A tryptophan on a helix near the target's C-terminal end stood out in the binding site, a mostly helical surface where aromatic and aliphatic side chains mixed with arginines, serines and histidines. The target was a thiopeptide-type bacteriocin biosynthesis domain-containing protein from Streptomyces, or possibly one domain of it, and the binder was a nanobody. All structures and binding outcomes here were computed, and none was measured.

Target sequence: MSPIPDDLARAQEEWHATYRQLAVRPRTALRQQLIHLSSEVLFHPYWQGRRSAAWAALHGAPYVRAAS

Starting nanobody: QVQLVESGGGLVQPGGSLRLSCVASGFPEKWDPYSFTGWFRQAPGKEREGLSRIDLDGRGATSYSDSVKGRFTISRDNAKNTVYLQMNSLKPEDTAVYYCARFQLDTDRLILKAYWGQGTQVTVSS

Backbone model:
């Protein structure tokens, strides 16, 4: 398994930090940041287009389809 | 009633070009700071593959998979609520059904929802 690139790891860390801040205090700018980070993580080249793996990594769940 | 409709597919020769469109309706605004759109494709017997995305916020950031980088260009026209995929230098390996998907944050539940179009066929053959 290839190591996770630094930029992807950083985006995932920022995603979780942003999510925690939103859970405490909703803010428009943080919501916009969360969606931006979601797009960067989901479409990162590391996944090589594999939608299921990228989706699972964003939500912290192993290889499951996105929750509705 | 949210809808995404892809168009612009068809039969094309190797080396040719096509432009796909993804028209969204049922959304309240042309700009949506809580969403992004991606293009995917699925060939028979293969998993659905992500190709490119464009953020629908003020930044409009884009990214591309290695398989299409340099050949495909994603763009948007906010006035028409449309996202495009310009596909150049097409190869037989690009033959697939192409889908657009809009990913939208449910701000109340902090979950990301995906809305899919029905797909448009692209066939690259002599």
């Amino acid at each position: 398994m290839s190591p996770i690139p630094d930029d992807l790891a950083r985006a995932q860390e920022e995603w979780h930090a942003t999510y925690r801040q939103l859970a405490v205090r909703p803010r428009t700018a943080l919501r916009q940041q969360l969606i931006h980070l979601s797009s960067e993580v989901l479409f990162h080249p590391y996944w090589q287009g594999r939608r299921s793996a990228a989706w699972a990594a964003l939500h912290g769940a192993p290889y499951v389809r996105a929750a509705s | 009633q949210v809808q995404l409709v892809e168009s612009g597919g068809g039969l094309v020769q190797p080396g040719g070009s096509l432009r796909l469109s993804c028209v969204a309706s049922g959304f309240p605004e042309k700009w949506d700071p809580y969403s992004f759109t991606g293009w995917f494709r699925q060939a028979p017997g293969k998993e659905r593959e992500g190709l490119s995305r464009i953020d629908l916020d003020g930044r409009g950031a884009t990214s591309y998979s290695d398989s299409v980088k340099g050949r495909f260009t994603i763009s948007r026209d906010n006035a028409k609520n449309t996202v495009y995929l310009q596909m150049n230098s097409l190869k037989p390996e690009d033959t697939a059904v192409y889908y657009c998907a809009r990913f939208q944050l449910d701000t109340d539940r902090l979950i990301l929802k995906a809305y899919w179009g029905q797909g448009t066929q692209v066939t690259v053959s002599s």

Residues were numbered sequentially along each chain, with no antibody numbering scheme. In the starting model, the binder's CDR1 loop lay along the target helix carrying R31 through F43, CDR2 met target H36, S39 and F43, and CDR3 reached target residues including Y19, L22 and the tryptophan, W55. The binder's framework also touched target F43, G49 and R51. This nanobody served as the first lead, and each design was built on the current lead and compared with it.

The first design carried D55H in CDR2, where the aspartate had hydrogen-bonded to target H36 and S39. With D55H introduced, the predicted verdict for binding was improvement, and this design became the current lead. The histidine kept the hydrogen bond to S39 and packed against H36. Its ring probably suited the spot because it offered both a polar nitrogen and a flat surface for packing.

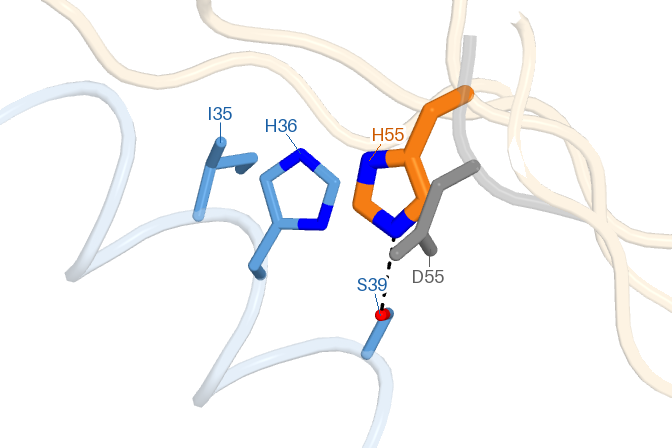
Binder D55H beside target I35, H36 and S39, with the old side chain in gray, the new one in orange and target residues in blue. These views use one predicted model apiece and draw its polar contacts as dashes; the text goes by what most predictions agree on, which may be fewer bonds.

The next design paired H55S with I111F in CDR3. Binder H55 had rested against target H36 and hydrogen-bonded to S39, while I111 had no consistent partner. As I read the prediction, the pair was a large loss for binding. No reliable bound arrangement emerged, so new contacts could not be assigned. Serine may have been too short to replace the ring, although the added bulk at 111 could also have been responsible.

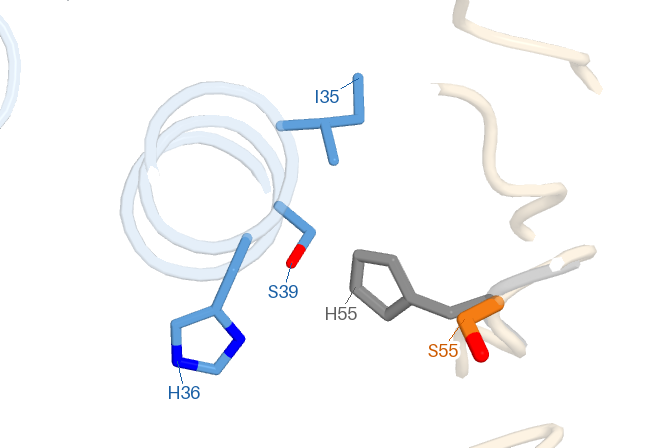
Binder H55S with target I35, H36 and S39.

S35I in CDR1 was combined with L110I in CDR3. Binder S35 had only grazed target I35, whereas L110 had packed against target Y19, L22 and A23. The binder bearing both mutations was predicted to stick less well than the current lead. The new isoleucine at 35 still made only glancing contact. Binder I110 kept Y19 and L22 but lost A23, and binder T107 came away from target R31. Branching closer to the backbone may have fitted position 110 less well, but the effects of the mutations were not separated.

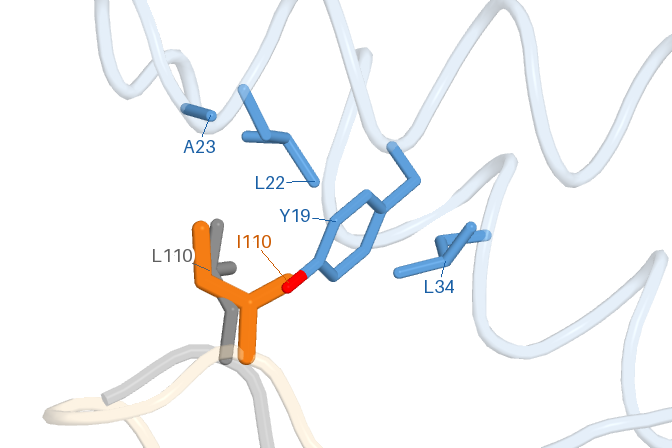
Binder L110I with target Y19, L22, A23 and L34.

R109K and L112Y came together in CDR3. Binder R109 had made no lasting contact, and L112 had leaned on target W55. Following these mutations, the binder was expected to bind far less tightly, and it could not be placed on the target with confidence. I suspected that a rigid, hydroxyl-bearing ring fitted poorly beside the tryptophan, though the milder exchange at 109 could not be excluded.

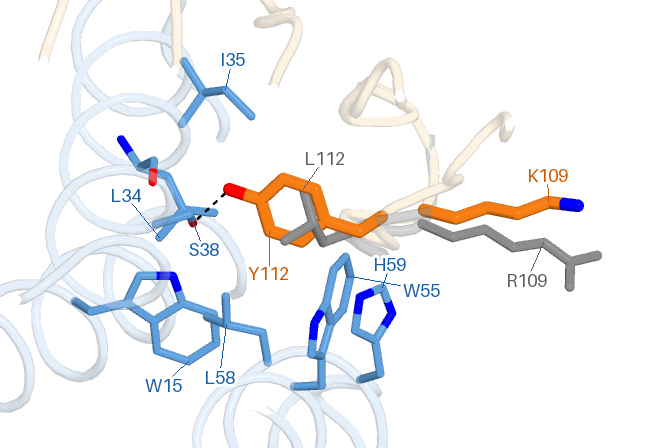
Binder L112Y and R109K with target residues including W15, I35, W55 and L58.

F36S changed a single CDR1 residue, whose ring had lain across target I35, S38, S39 and F43. Once the serine was in, the computed verdict was severe impairment of binding. The model gave no trustworthy complex. A small polar side chain presumably could not cover the stretch of helix that the phenylalanine had buried.

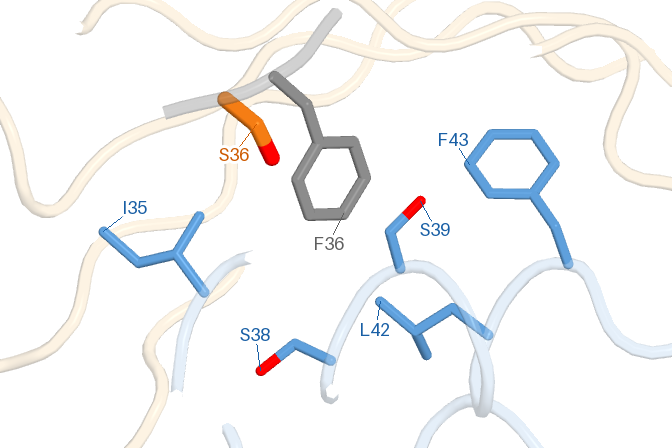
Binder F36S with target I35, S38, S39, L42 and F43.

Another design combined F36Y with L112W. In the current lead, binder F36 covered target I35, S38, S39 and F43, and binder L112 touched target W55. By my reading of the model, this was a heavy loss for binding. There was no dependable pose to inspect. Both mutations added bulk and a polar group at packed positions, so crowding or an unsatisfied hydrogen-bonding group was plausible at either one.

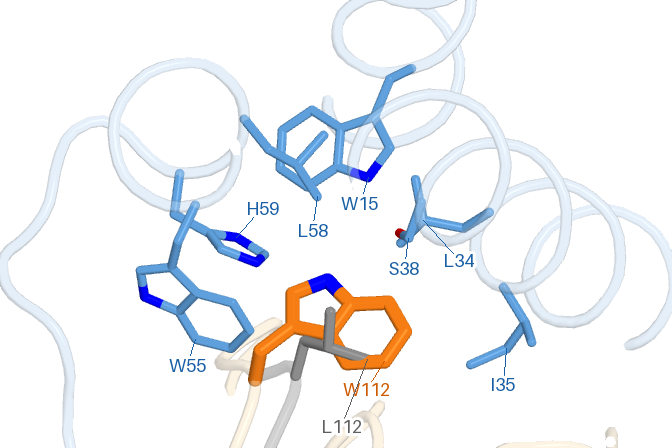
Binder L112W with target residues including W15, I35, W55 and H59.

R53N and R59S were made together in CDR2. Binder R53 had hydrogen-bonded to target S39 and packed against S39 and F43, while R59 had just brushed target H36. The binder carrying this pair stuck better in the prediction than the current lead and replaced it, with D55H retained. N53 touched only F43, S59 still skimmed H36, and framework E47 stopped packing against target R50. These contacts did not explain the gain. Shedding positive charge near an arginine-rich site might have helped, but neither mutation could be credited alone.

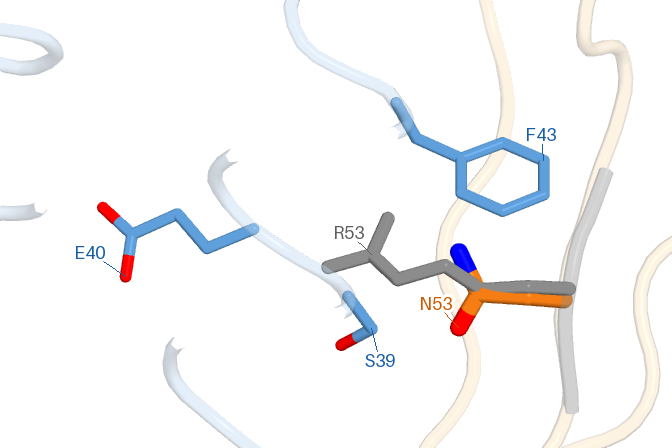
Binder R53N with target S39, E40 and F43.

Y34A in CDR1 was paired with A114G in CDR3. Binder Y34 had spread over target T28, R31 and Q32, and A114 had touched target W55. After these mutations, the binder was predicted to bind less tightly than the current lead. A34 reached only R31, and G114 held no stable contact. Trimming the side chains removed packing in separate parts of the site, and either loss could have mattered. Glycine may also have loosened the loop.

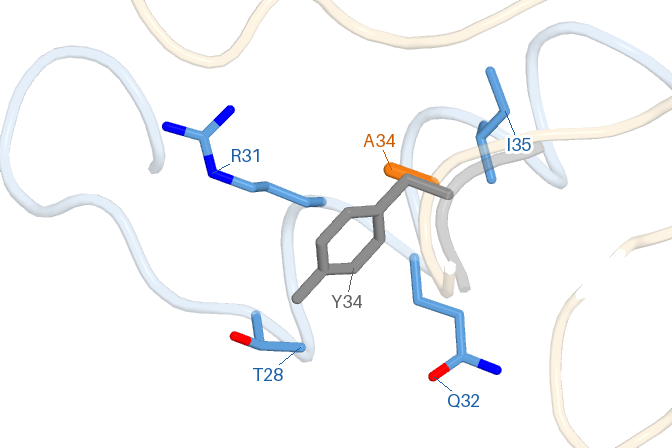
Binder Y34A with target T28, R31, Q32 and I35.

F36I was tried with T107Y in CDR3. Binder F36 had still been lying on target I35, S38, S39 and F43, while T107 had made only marginal contact with target R31. With both introduced, the predicted verdict for binding was major impairment. The binder's position on the target became uncertain. Taken with the earlier designs at 36, this suggested that the flat shape of phenylalanine mattered as well as its hydrophobicity, though the tyrosine at 107 clouded the comparison.

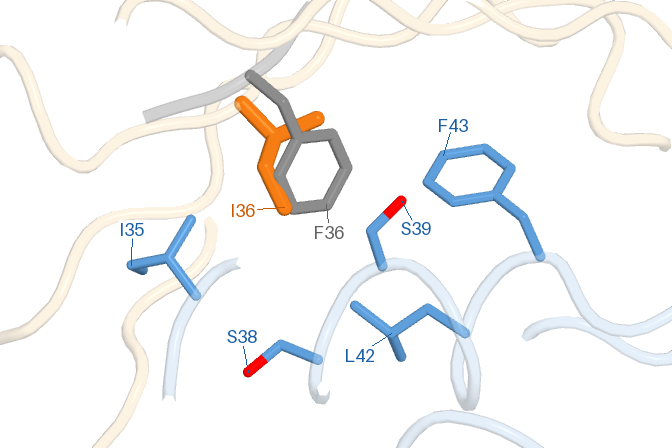
Binder F36I with target I35, S38, S39, L42 and F43.

F103Y added a hydroxyl to a CDR3 ring that had packed against target L42 and W55. The way I saw the computed result, it was a large loss for binding. No convincing bound structure was found. As this was the only mutation, the likely explanation was that the hydroxyl had neither room nor a hydrogen-bond partner among those largely nonpolar side chains.

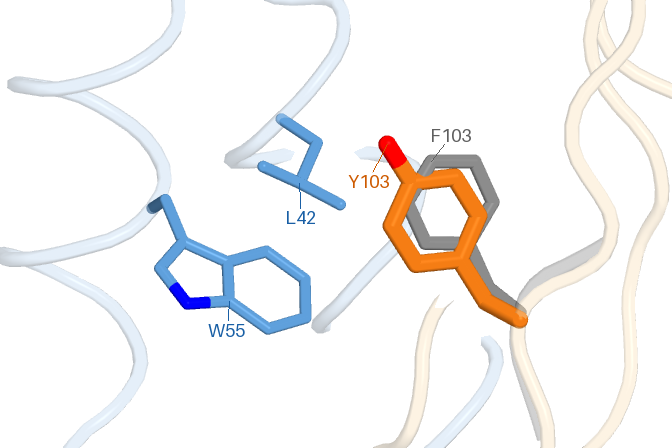
Binder F103Y, laid onto the earlier design's pose, with target L42 and W55.

S35L returned to the CDR1 serine that had scarcely reached target I35. The binder bearing it was modelled as sticking far worse than the current lead. The leucine also barely met I35, while binder D32 gained a salt bridge with target R31 and binder L110 gained a backbone hydrogen bond to target Y19. The contacts did not account for the drop. A larger residue at 35 may have disturbed the binder's own packing next to F36, which would also fit the design containing S35I.

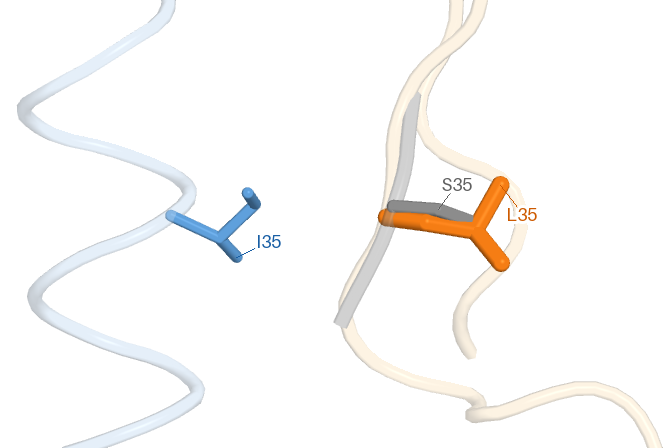
Binder S35L with target I35.

S35F was then combined with H55L. Binder S35 had lain at the fringe of target I35, and H55 had packed against target I35 and H36 while hydrogen-bonding to S39. Following this pair, the binder was expected to hold the target much less tightly. The model settled on no credible arrangement. Leucine's side chain could not supply the hydrogen bond, and phenylalanine again put bulk at 35, so both were possible causes.

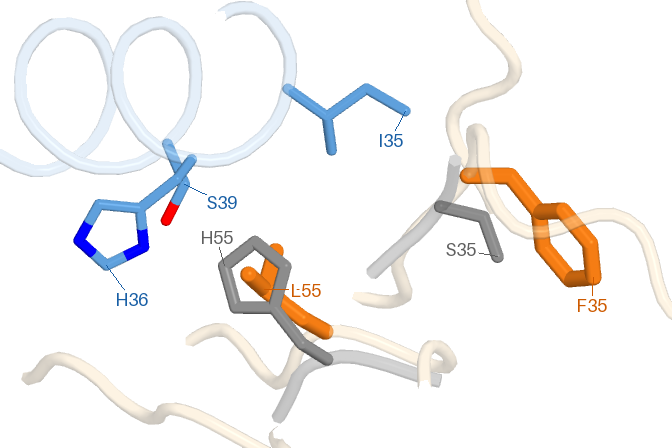
Binder H55L and S35F with target I35, H36 and S39.

L112E put a carboxylate in place of the CDR3 leucine that had rested on target W55. When it was introduced, the modelled verdict for binding was steep impairment. The complex was too uncertain for its contacts to be read. Burying a charge against the tryptophan would cost favorable interactions with water, which suggested that this position needed a nonpolar side chain.

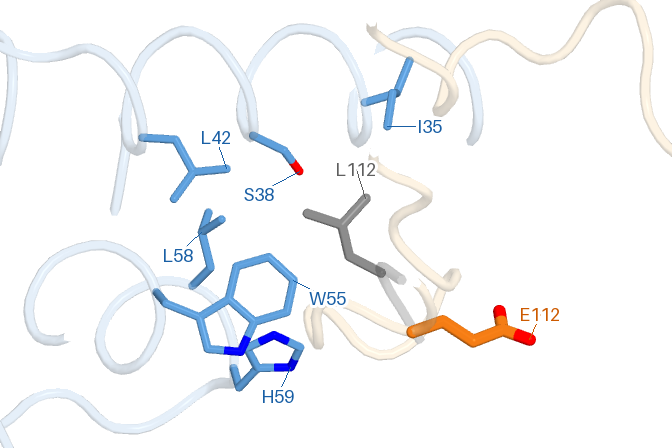
Binder L112E, laid onto the earlier design's pose, with target residues including I35, L42, W55 and L58.

W31Y in CDR1 was paired with L112I. Binder W31 had no regular contact with the target, and L112 had packed against target W55. To my eye, the prediction showed a gain for binding, and both mutations joined D55H, R53N and R59S in the current lead. Y31 likewise found no steady partner, while I112 kept W55 and also reached target I35. Isoleucine may have bridged those residues without the bulk of tyrosine or tryptophan or the charge of glutamate. An indirect contribution from W31Y remained possible.

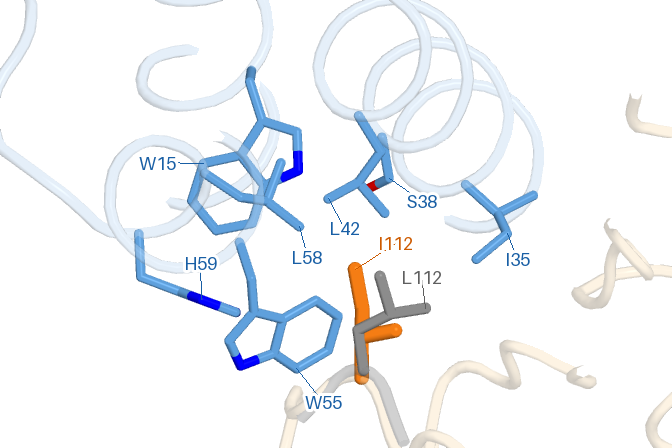
Binder L112I with target residues including W15, I35, L42 and W55.

N53R restored the CDR2 arginine alongside T107V. Binder N53 had touched target F43, and T107 had packed against target R31. The binder bearing these mutations was predicted to stick about as well as the current lead, which stayed in place. R53 regained its hydrogen bond to target S39 and packed against S39 and F43, and V107 kept R31. Binder G50 gained a hydrogen bond between its backbone and that of target G49, but binder F36 lost target S38. The changes may have offset one another, and the result cautioned against treating arginine at 53 as harmful in itself.

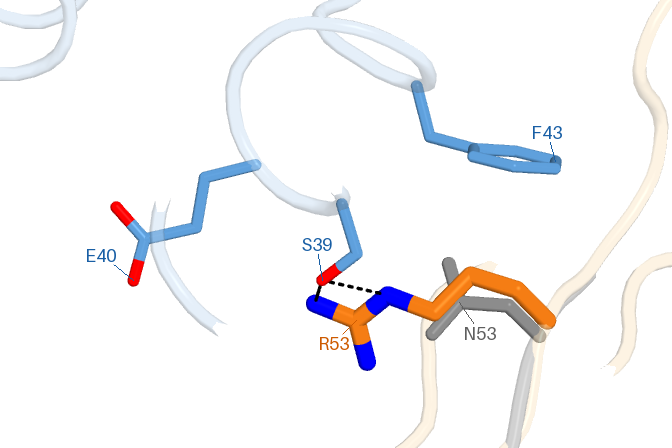
Binder N53R with target S39, E40 and F43.

H55N and D57E were made together in CDR2. Binder H55 had lain against target I35 and H36 and hydrogen-bonded to S39, while D57 had hydrogen-bonded to H36. Following these mutations, the computed binding was far weaker than that of the current lead. No well-supported pose remained. Asparagine could still form hydrogen bonds but lacked the ring, and the longer glutamate may have overshot H36, so either could have upset this polar patch.

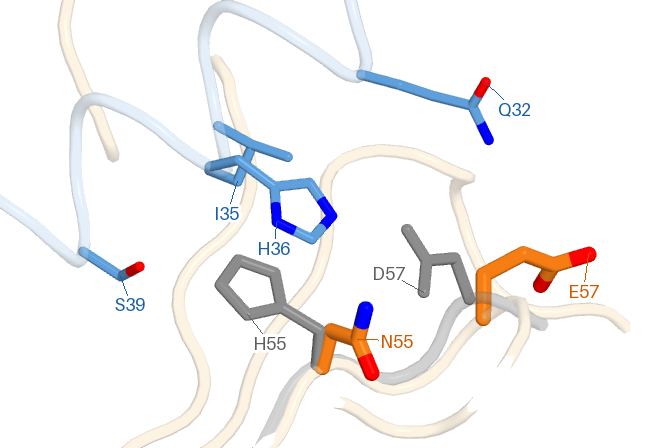
Binder H55N and D57E, laid onto the earlier design's pose, with target Q32, I35, H36 and S39.

The best design overall carried W31Y, R53N, D55H, R59S and L112I. It ranked far above the start in predicted binding, and its interface was modelled with moderate confidence.

Final nanobody: QVQLVESGGGLVQPGGSLRLSCVASGFPEKYDPYSFTGWFRQAPGKEREGLSNIHLDGSGATSYSDSVKGRFTISRDNAKNTVYLQMNSLKPEDTAVYYCARFQLDTDRLIIKAYWGQGTQVTVSS

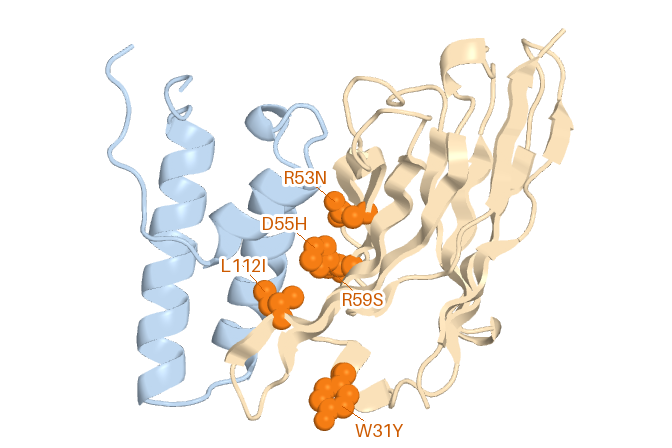
The whole final complex, with the target in pale blue, the binder in pale orange and the side chains that differ from the start as orange spheres.

Overall, the predictions favored a closely fitted nonpolar core. They called for phenylalanine at binder 36, across target I35, S38, S39 and F43, and at binder 103, against target L42 and W55. Binder 112 suited a medium-sized aliphatic residue beside target W55, with isoleucine also reaching I35. Next to this core, they preferred histidine at binder 55, combining packing against target H36 with a hydrogen bond to S39. On less direct evidence from paired mutations, they favored keeping binder Y34 over target T28, R31 and Q32, binder L110 against target Y19, L22 and A23, and binder D57 bonded to target H36. Framework residues F40, E47, E49 and W116 met the target at F43 and from G49 to S52, but were never varied.

Binder positions 53 and 107 appeared to allow some variation, since arginine and valine together matched asparagine and threonine. The predictions argued against enlarging binder S35, giving up the ring at 36, adding a hydroxyl at 103 or placing a negative charge at 112, and, less certainly, against large aromatic side chains at 112.